# Editing a minibinder against a NifU N-terminal domain

A tyrosine at the end of a strand marks this site on the target, a NIF system FeS cluster assembly NifU N-terminal domain-containing protein from Gammaproteobacteria. Nearby lie a hydrophobic stretch of helix and an alanine-rich loop. All structures and outcomes here come from a prediction model, and none is measured in the lab.

Target: MSSRNAVIDRFLTPAHAAADSDIDQWHNESVQQTPGADAWCRLLVQPVCAHSYRARFWAYGPPAVIAAADWLCEQVERDGIEVTARIKPGDVAAALDLAASERHIGILVIDALATAASNLGR

Starting binder, 82 residues: MLTKKELAAKIREPRAWLEENAPEVEEALVDALAPMLEGGPPDPDGIERALDRMSPPVREEFKRRRPKLYDVLSQAVRAKRR

The two are predicted to dock like this:
Amino acid sequence: MSSRNAVIDRFLTPAHAAADSDIDQWHNESVQQTPGADAWCRLLVQPVCAHSYRARFWAYGPPAVIAAADWLCEQVERDGIEVTARIKPGDVAAALDLAASERHIGILVIDALATAASNLGR
Amino acid sequence: MLTKKELAAKIREPRAWLEENAPEVEEALVDALAPMLEGGPPDPDGIERALDRMSPPVREEFKRRRPKLYDVLSQAVRAKRR
């Protein structure tokens, strides 16, 4: 019950939501979509300098999708793209206290990040 | 469980500006977002109608006060055109 508040709070105040103008300026992105569900996530990752990144998201679906994408962008900006080797879908679920029925959301956003990391031209 | 009243309070932070200046817009927005109280996606058609009810000055002030919320709402409306 109270765990839904954390998800809703991130949905309503998502620090890393992409503005329309951000999307036109970015070169590395990943789009993941849950088959048969109306949910998708696009992560935009841009190097700023060595080991420092700017991360934004464009996502649609249940509010946990927006919350998960926002949390993950926060991790990338704090700890670098190297988080892709450490953070698993279960970590997303634990950070947001997601229900078992929402486990696929962690998979969605982690897959988007892994693809974005792969696309950074390295 | 989060109620519609609590959702409205979160939308109107920090100062209840929307309630004072465009209460019918606030009501429409709360109704469009209500599905997320049960874990579902918000209603993009409802979001679009709520944004369209804003006069240009109200829309600009909302964007200024809640820029990231506005971005998410805009994303939902654009997603329905895919």

Each variant is made from the running best and compared with it.

## P14Q

What happens when the binder's P14, in its first helix, becomes glutamine?

Result: The variant scores below the starting design. P14 has no steady contact with the target, and the model cannot place the variant confidently. Proline restricts the backbone, so the cost may lie in the binder's own shape.

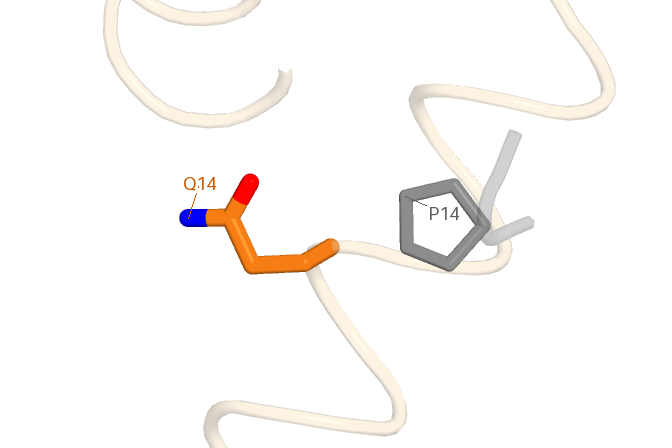
P14Q laid onto the earlier pose, with the old side chain gray, the new one orange, and no target residue (blue in close-ups) near enough to draw. These views use one predicted model apiece and draw its polar contacts as dashes; the discussion ignores those that don't recur across predictions.

## D71L + R78S

What do leucine and serine do in place of two charged residues on the binder's last helix?

Result: Computed binding goes down. In the running best, D71 rests on target A19, while R78 lies against W58 and forms a salt bridge with D20. The variant has no reliable pose. Serine cannot keep that bridge, a plausible cost, though neither edit is tested alone.

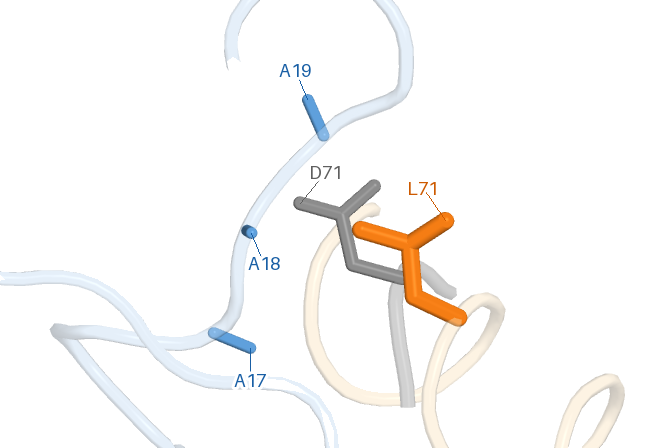
D71L beside target A17, A18 and A19.

## R15L

How does leucine compare with arginine at binder loop position 15?

Result: The variant is more likely to bind, by the model, and R15L is carried forward. Neither side chain steadily touches the target. Binder P14 now meets target L12, while binder K10 and R66 let go of L12, and binder L2 leaves target I8. These shifts suggest an indirect effect but do not explain the gain.

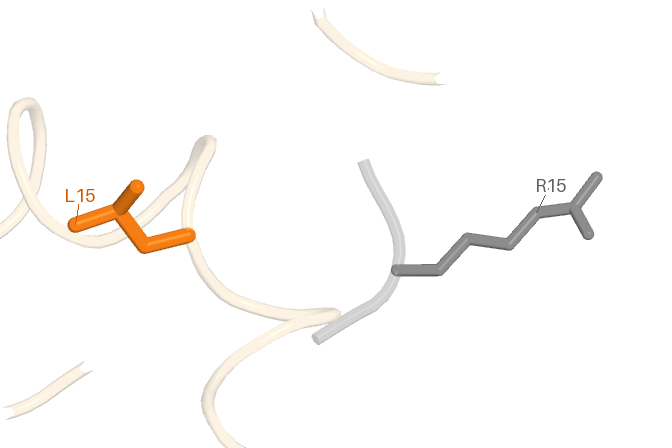
R15L, with the old binder laid onto the new pose and no target residue near enough to draw.

## P14Q

What does glutamine do at binder position 14 with L15 beside it?

Result: This variant is expected to be a weaker binder than the running best. P14 now lies against target L12, a nonpolar pairing, and with glutamine the pose becomes uncertain. That contact cannot be the whole explanation, since the edit also hurts in the starting design, which lacks it.

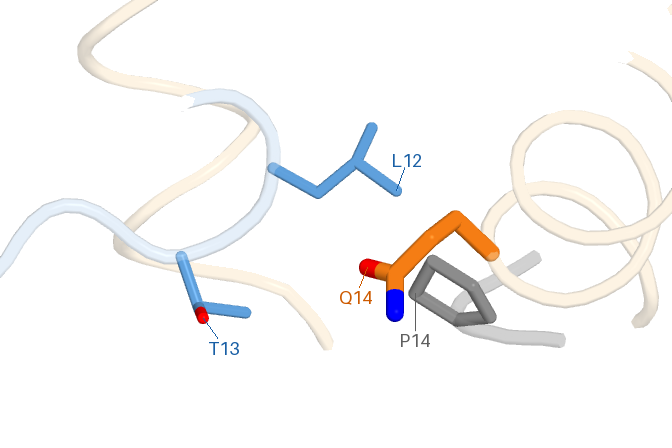
P14Q beside target L12 and T13.

## Q75L

What if Q75, on the binder's last helix, becomes leucine?

Result: Computed binding drops sharply, and no dependable pose emerges. Q75 lies against target W58 and hydrogen bonds to the backbone of A18, F57 and A59. Leucine is similar in size but lacks the side-chain amide, so it probably leaves those backbone groups without partners.

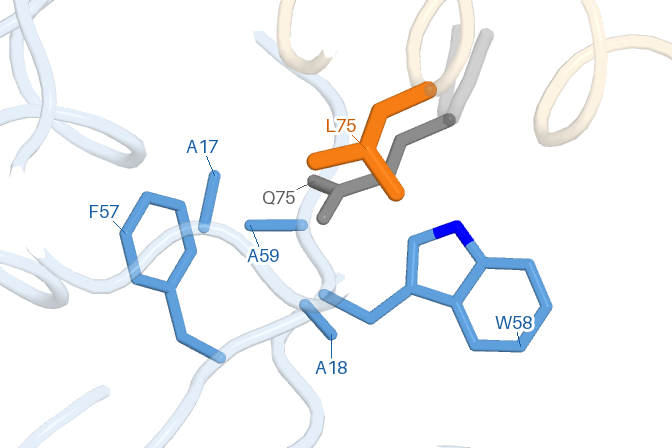
Q75L among target A17, A18, F57, W58 and A59.

## K10Y

How does tyrosine fare in place of K10 in the binder's first helix?

Result: It scores below the running best. K10 forms a salt bridge with target D9, hydrogen bonds to N5 and touches I8. Tyrosine keeps I8 and hydrogen bonds to D9, but the charge pairing goes, as do the contacts of both binder position 10 and L2 with N5. A positive charge appears to suit this spot better.

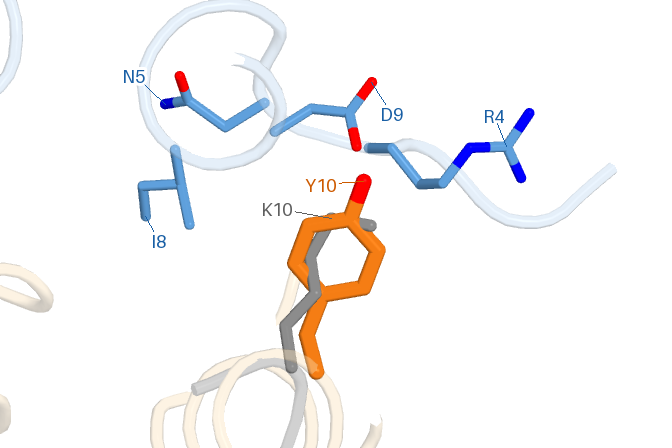
K10Y beside target R4, N5, I8 and D9.

## D71Y + R78Y

What happens with tyrosines at binder positions 71 and 78?

Result: The variant is far less likely to bind, by the model, and its placement is uncertain. D71 sits against target A18 and A19, where a ring may be too bulky, and tyrosine cannot replace R78's salt bridge with target D20. Either edit, or both, could be responsible.

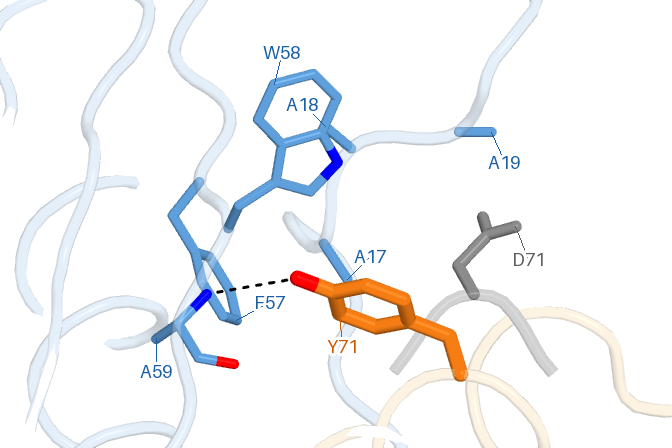
D71Y near target A17, A18, A19, F57, W58 and A59.

## P14Q + A16G

What does glutamine at binder position 14 do alongside glycine at 16, in the second helix?

Result: Computed binding rises substantially, and both edits are carried forward. Q14 lies against target T13, where P14 touched L12. Position 16 has no steady contact before or after. Elsewhere, binder I11 meets target L12, L2 regains I8, and L37 makes a backbone hydrogen bond to R4.

P14Q alone hurts this same design, so glycine changes its outcome, perhaps by letting the backbone settle differently. A16G is not tried alone, so whether it needs Q14 is unknown.

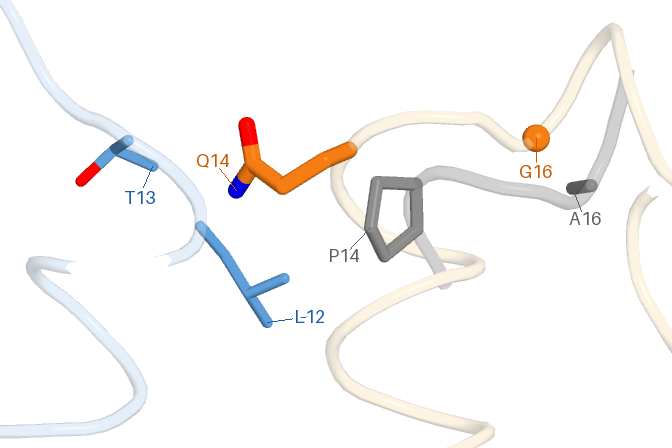
P14Q + A16G beside target L12 and T13.

## W17F

What comes of shrinking W17, in the binder's second helix, to phenylalanine?

Result: The variant scores above the running best and takes its place. Neither ring has a steady target contact, and binder L37 loses its hydrogen bond to target R4. The contacts do not account for the gain, though the smaller ring may fit better within the binder.

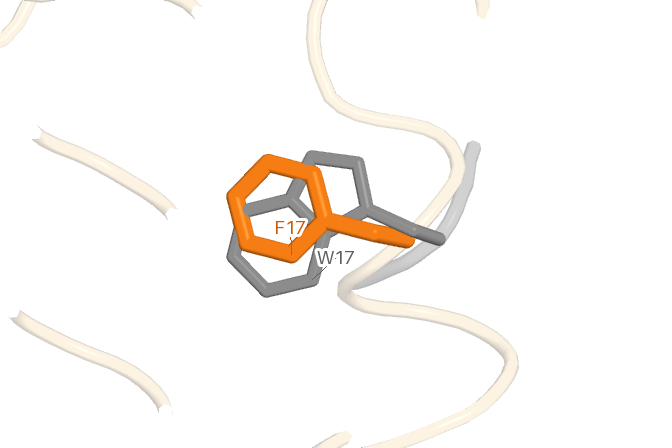
W17F, with no target residue near enough to draw.

## E38D

What if E38, in the binder's third helix, is shortened to aspartate?

Result: Computed binding is about unchanged, and the running best stays. E38 has no steady target contact, and aspartate only grazes target R4. Keeping the charge at this peripheral position seems to alter little.

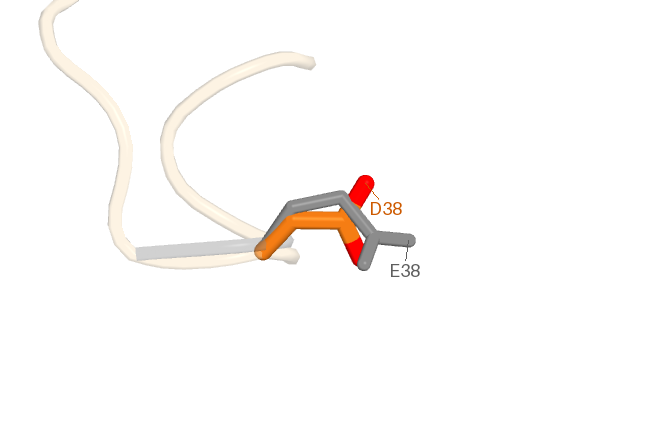
E38D, with no target residue near enough to draw.

## V72L

How does leucine compare with V72 on the binder's last helix?

Result: The variant is expected to be a much weaker binder. V72 nestles among target F11, P14, F57 and I66, and leucine keeps all but F57. Binder P41 leaves target Y60 and G61, and P42 loses its backbone hydrogen bond to Y60, despite new contacts with N5, I8 and F11. The longer side chain probably shifts the binder out of a snug fit.

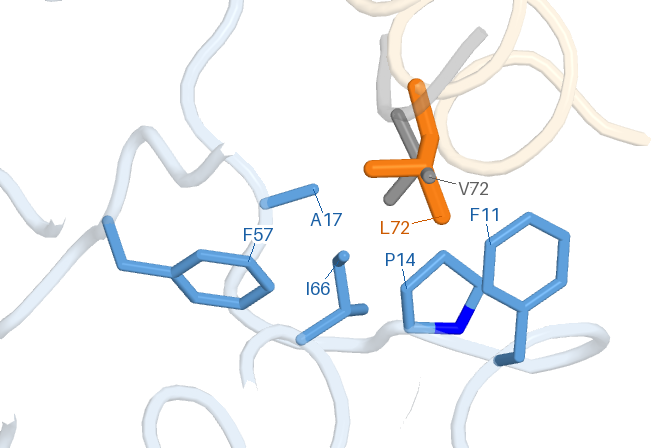
V72L among target F11, P14, A17, F57 and I66.

## P41L

What happens when the binder's loop residue P41 becomes leucine?

Result: It scores far below the running best. P41 rests on target Y60 and G61, whereas leucine touches the target's D38, G61 and P62. Binder P42 loses its hydrogen bond to Y60, and binder I11 and Q14 leave target L12 and T13. Contacts gained with target I8 and F11 do not compensate. Proline's rigidity likely holds this loop against Y60.

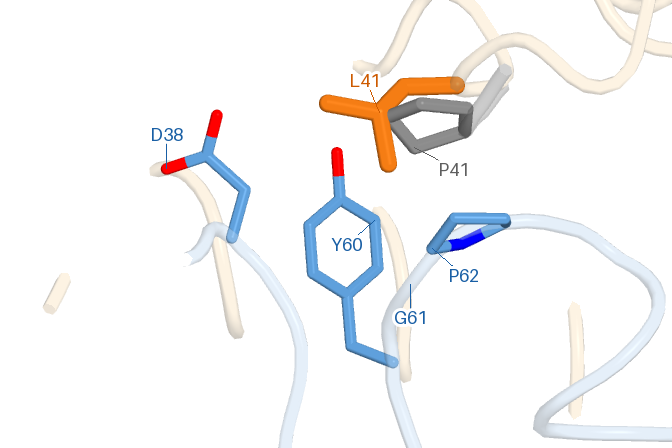
P41L near target D38, Y60, G61 and P62.

## V25A + E38D

What do two smaller side chains do in the binder's third helix?

Result: The variant scores about level with the running best and is not kept. Neither position steadily touches the target, before or after. Binder L33 loses contact with target F11, with little apparent cost.

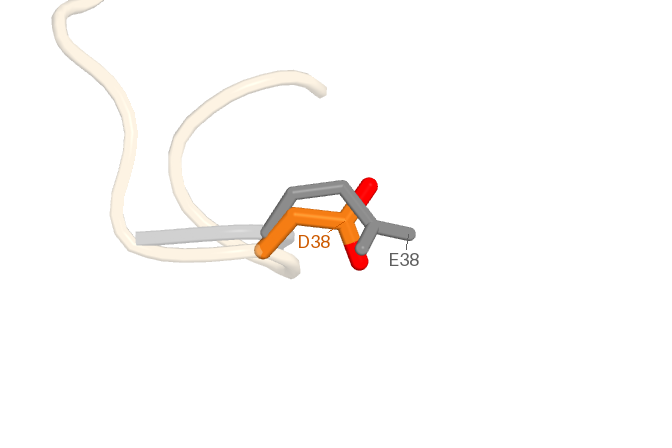
E38D, with no target residue near enough to draw.

## K68D

Binder K68, on the last helix, sits near the positively charged target R56, so what does reversing its charge do?

Result: Computed binding goes down. Aspartate removes the like-charge pairing and keeps the contacts with target P14, A15 and A17, including the hydrogen bond to A17's backbone. It forms no salt bridge with R56, however. Binder P42 loses its hydrogen bond to Y60, while M36 and P42 gain target I8 and F11, respectively. A slight repositioning may outweigh any electrostatic relief.

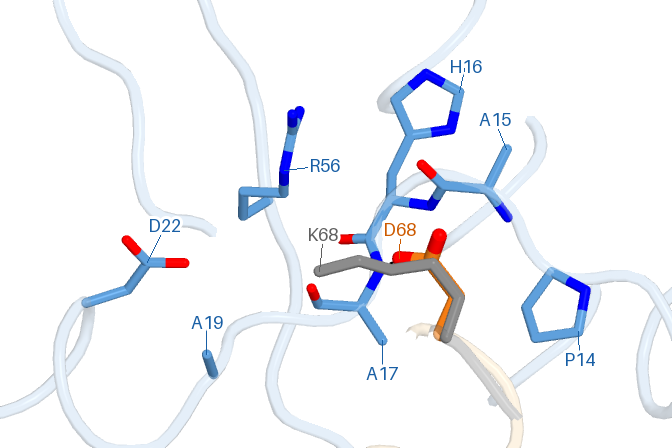
K68D near target P14, A15, H16, A17, A19, D22 and R56.

## L69I

What if L69, on the binder's last helix, becomes its isomer isoleucine?

Result: The variant is less likely to bind, by the model. Both side chains lie against target L12, so the contacts offer no explanation. Isoleucine branches closer to the backbone and may suit the helix less well.

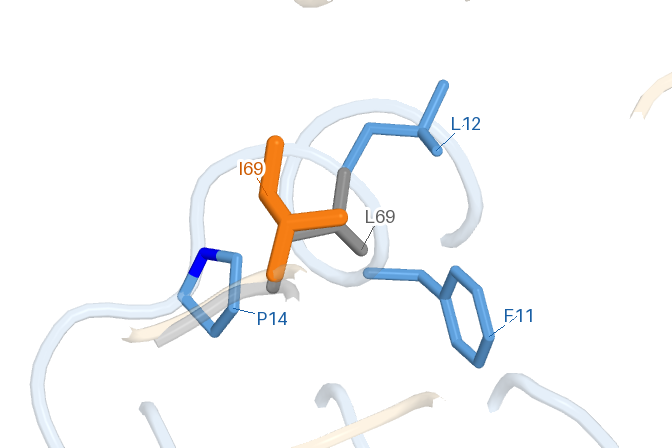
L69I beside target F11, L12 and P14.

## I11V + P42A

What happens when binder I11, in the first helix, and P42, in a loop, are both trimmed?

Result: Computed binding falls steeply. I11 rests on target L12, which valine scarcely reaches. P42 lies against target Y60 and makes a backbone hydrogen bond to it, while alanine has no steady contact. Binder Q14 also leaves target T13, though M36 gains I8. Both edits thin the interface, and their shares cannot be separated.

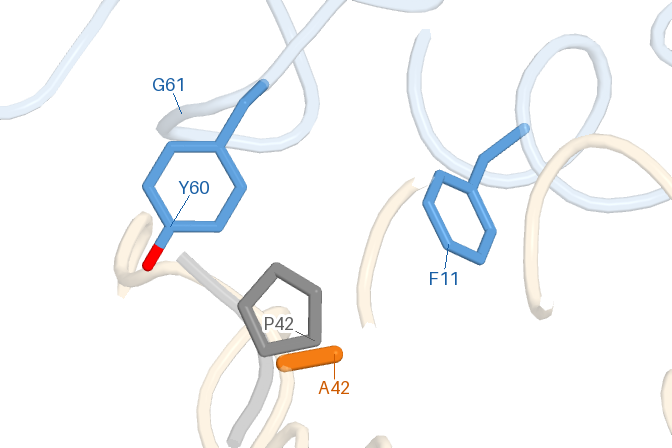
P42A near target F11, Y60 and G61.

## The overall best design

The best design carries P14Q + R15L + A16G + W17F. It scores far above the start and has a confidently predicted interface, although of these residues only Q14 steadily touches the target.

Final binder: MLTKKELAAKIREQLGFLEENAPEVEEALVDALAPMLEGGPPDPDGIERALDRMSPPVREEFKRRRPKLYDVLSQAVRAKRR

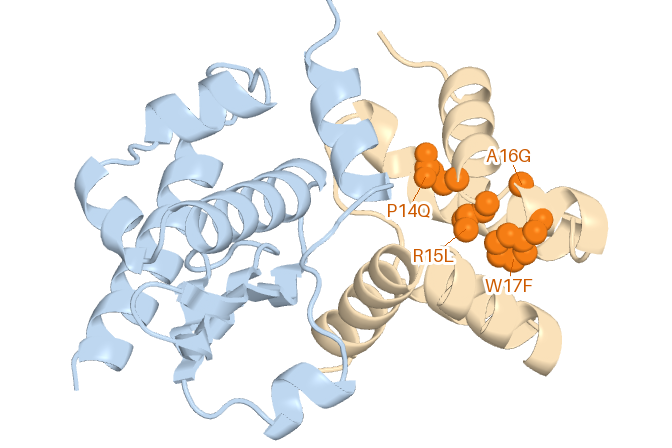
The final complex, with the target pale blue, the binder pale orange and the changed side chains as orange spheres.

## What this target wants from a binder

The predictions favor an interface carried by the binder's last helix and its proline-rich loop. Position 75 needs an amide that can hydrogen bond to the target backbone at A18, F57 and A59. Position 72 suits a compact valine among target F11, P14, F57 and I66. Prolines at 41 and 42 sit against target Y60, and binder L69 and I11 cover target L12.

At the edges, the model prefers lysine at 10 facing target D9, and lysine at 68 despite nearby target R56. It also favors keeping D71 and R78, the latter paired with target D20. Evidence for I11, P42, D71 and R78 comes only from paired edits.

The predictions argue against leucine at 41, 72 or 75, isoleucine at 69, and Q14 without G16. They favor leaving the central contacts intact and adjusting the turn at binder positions 14 to 17, where all the computed gains arise.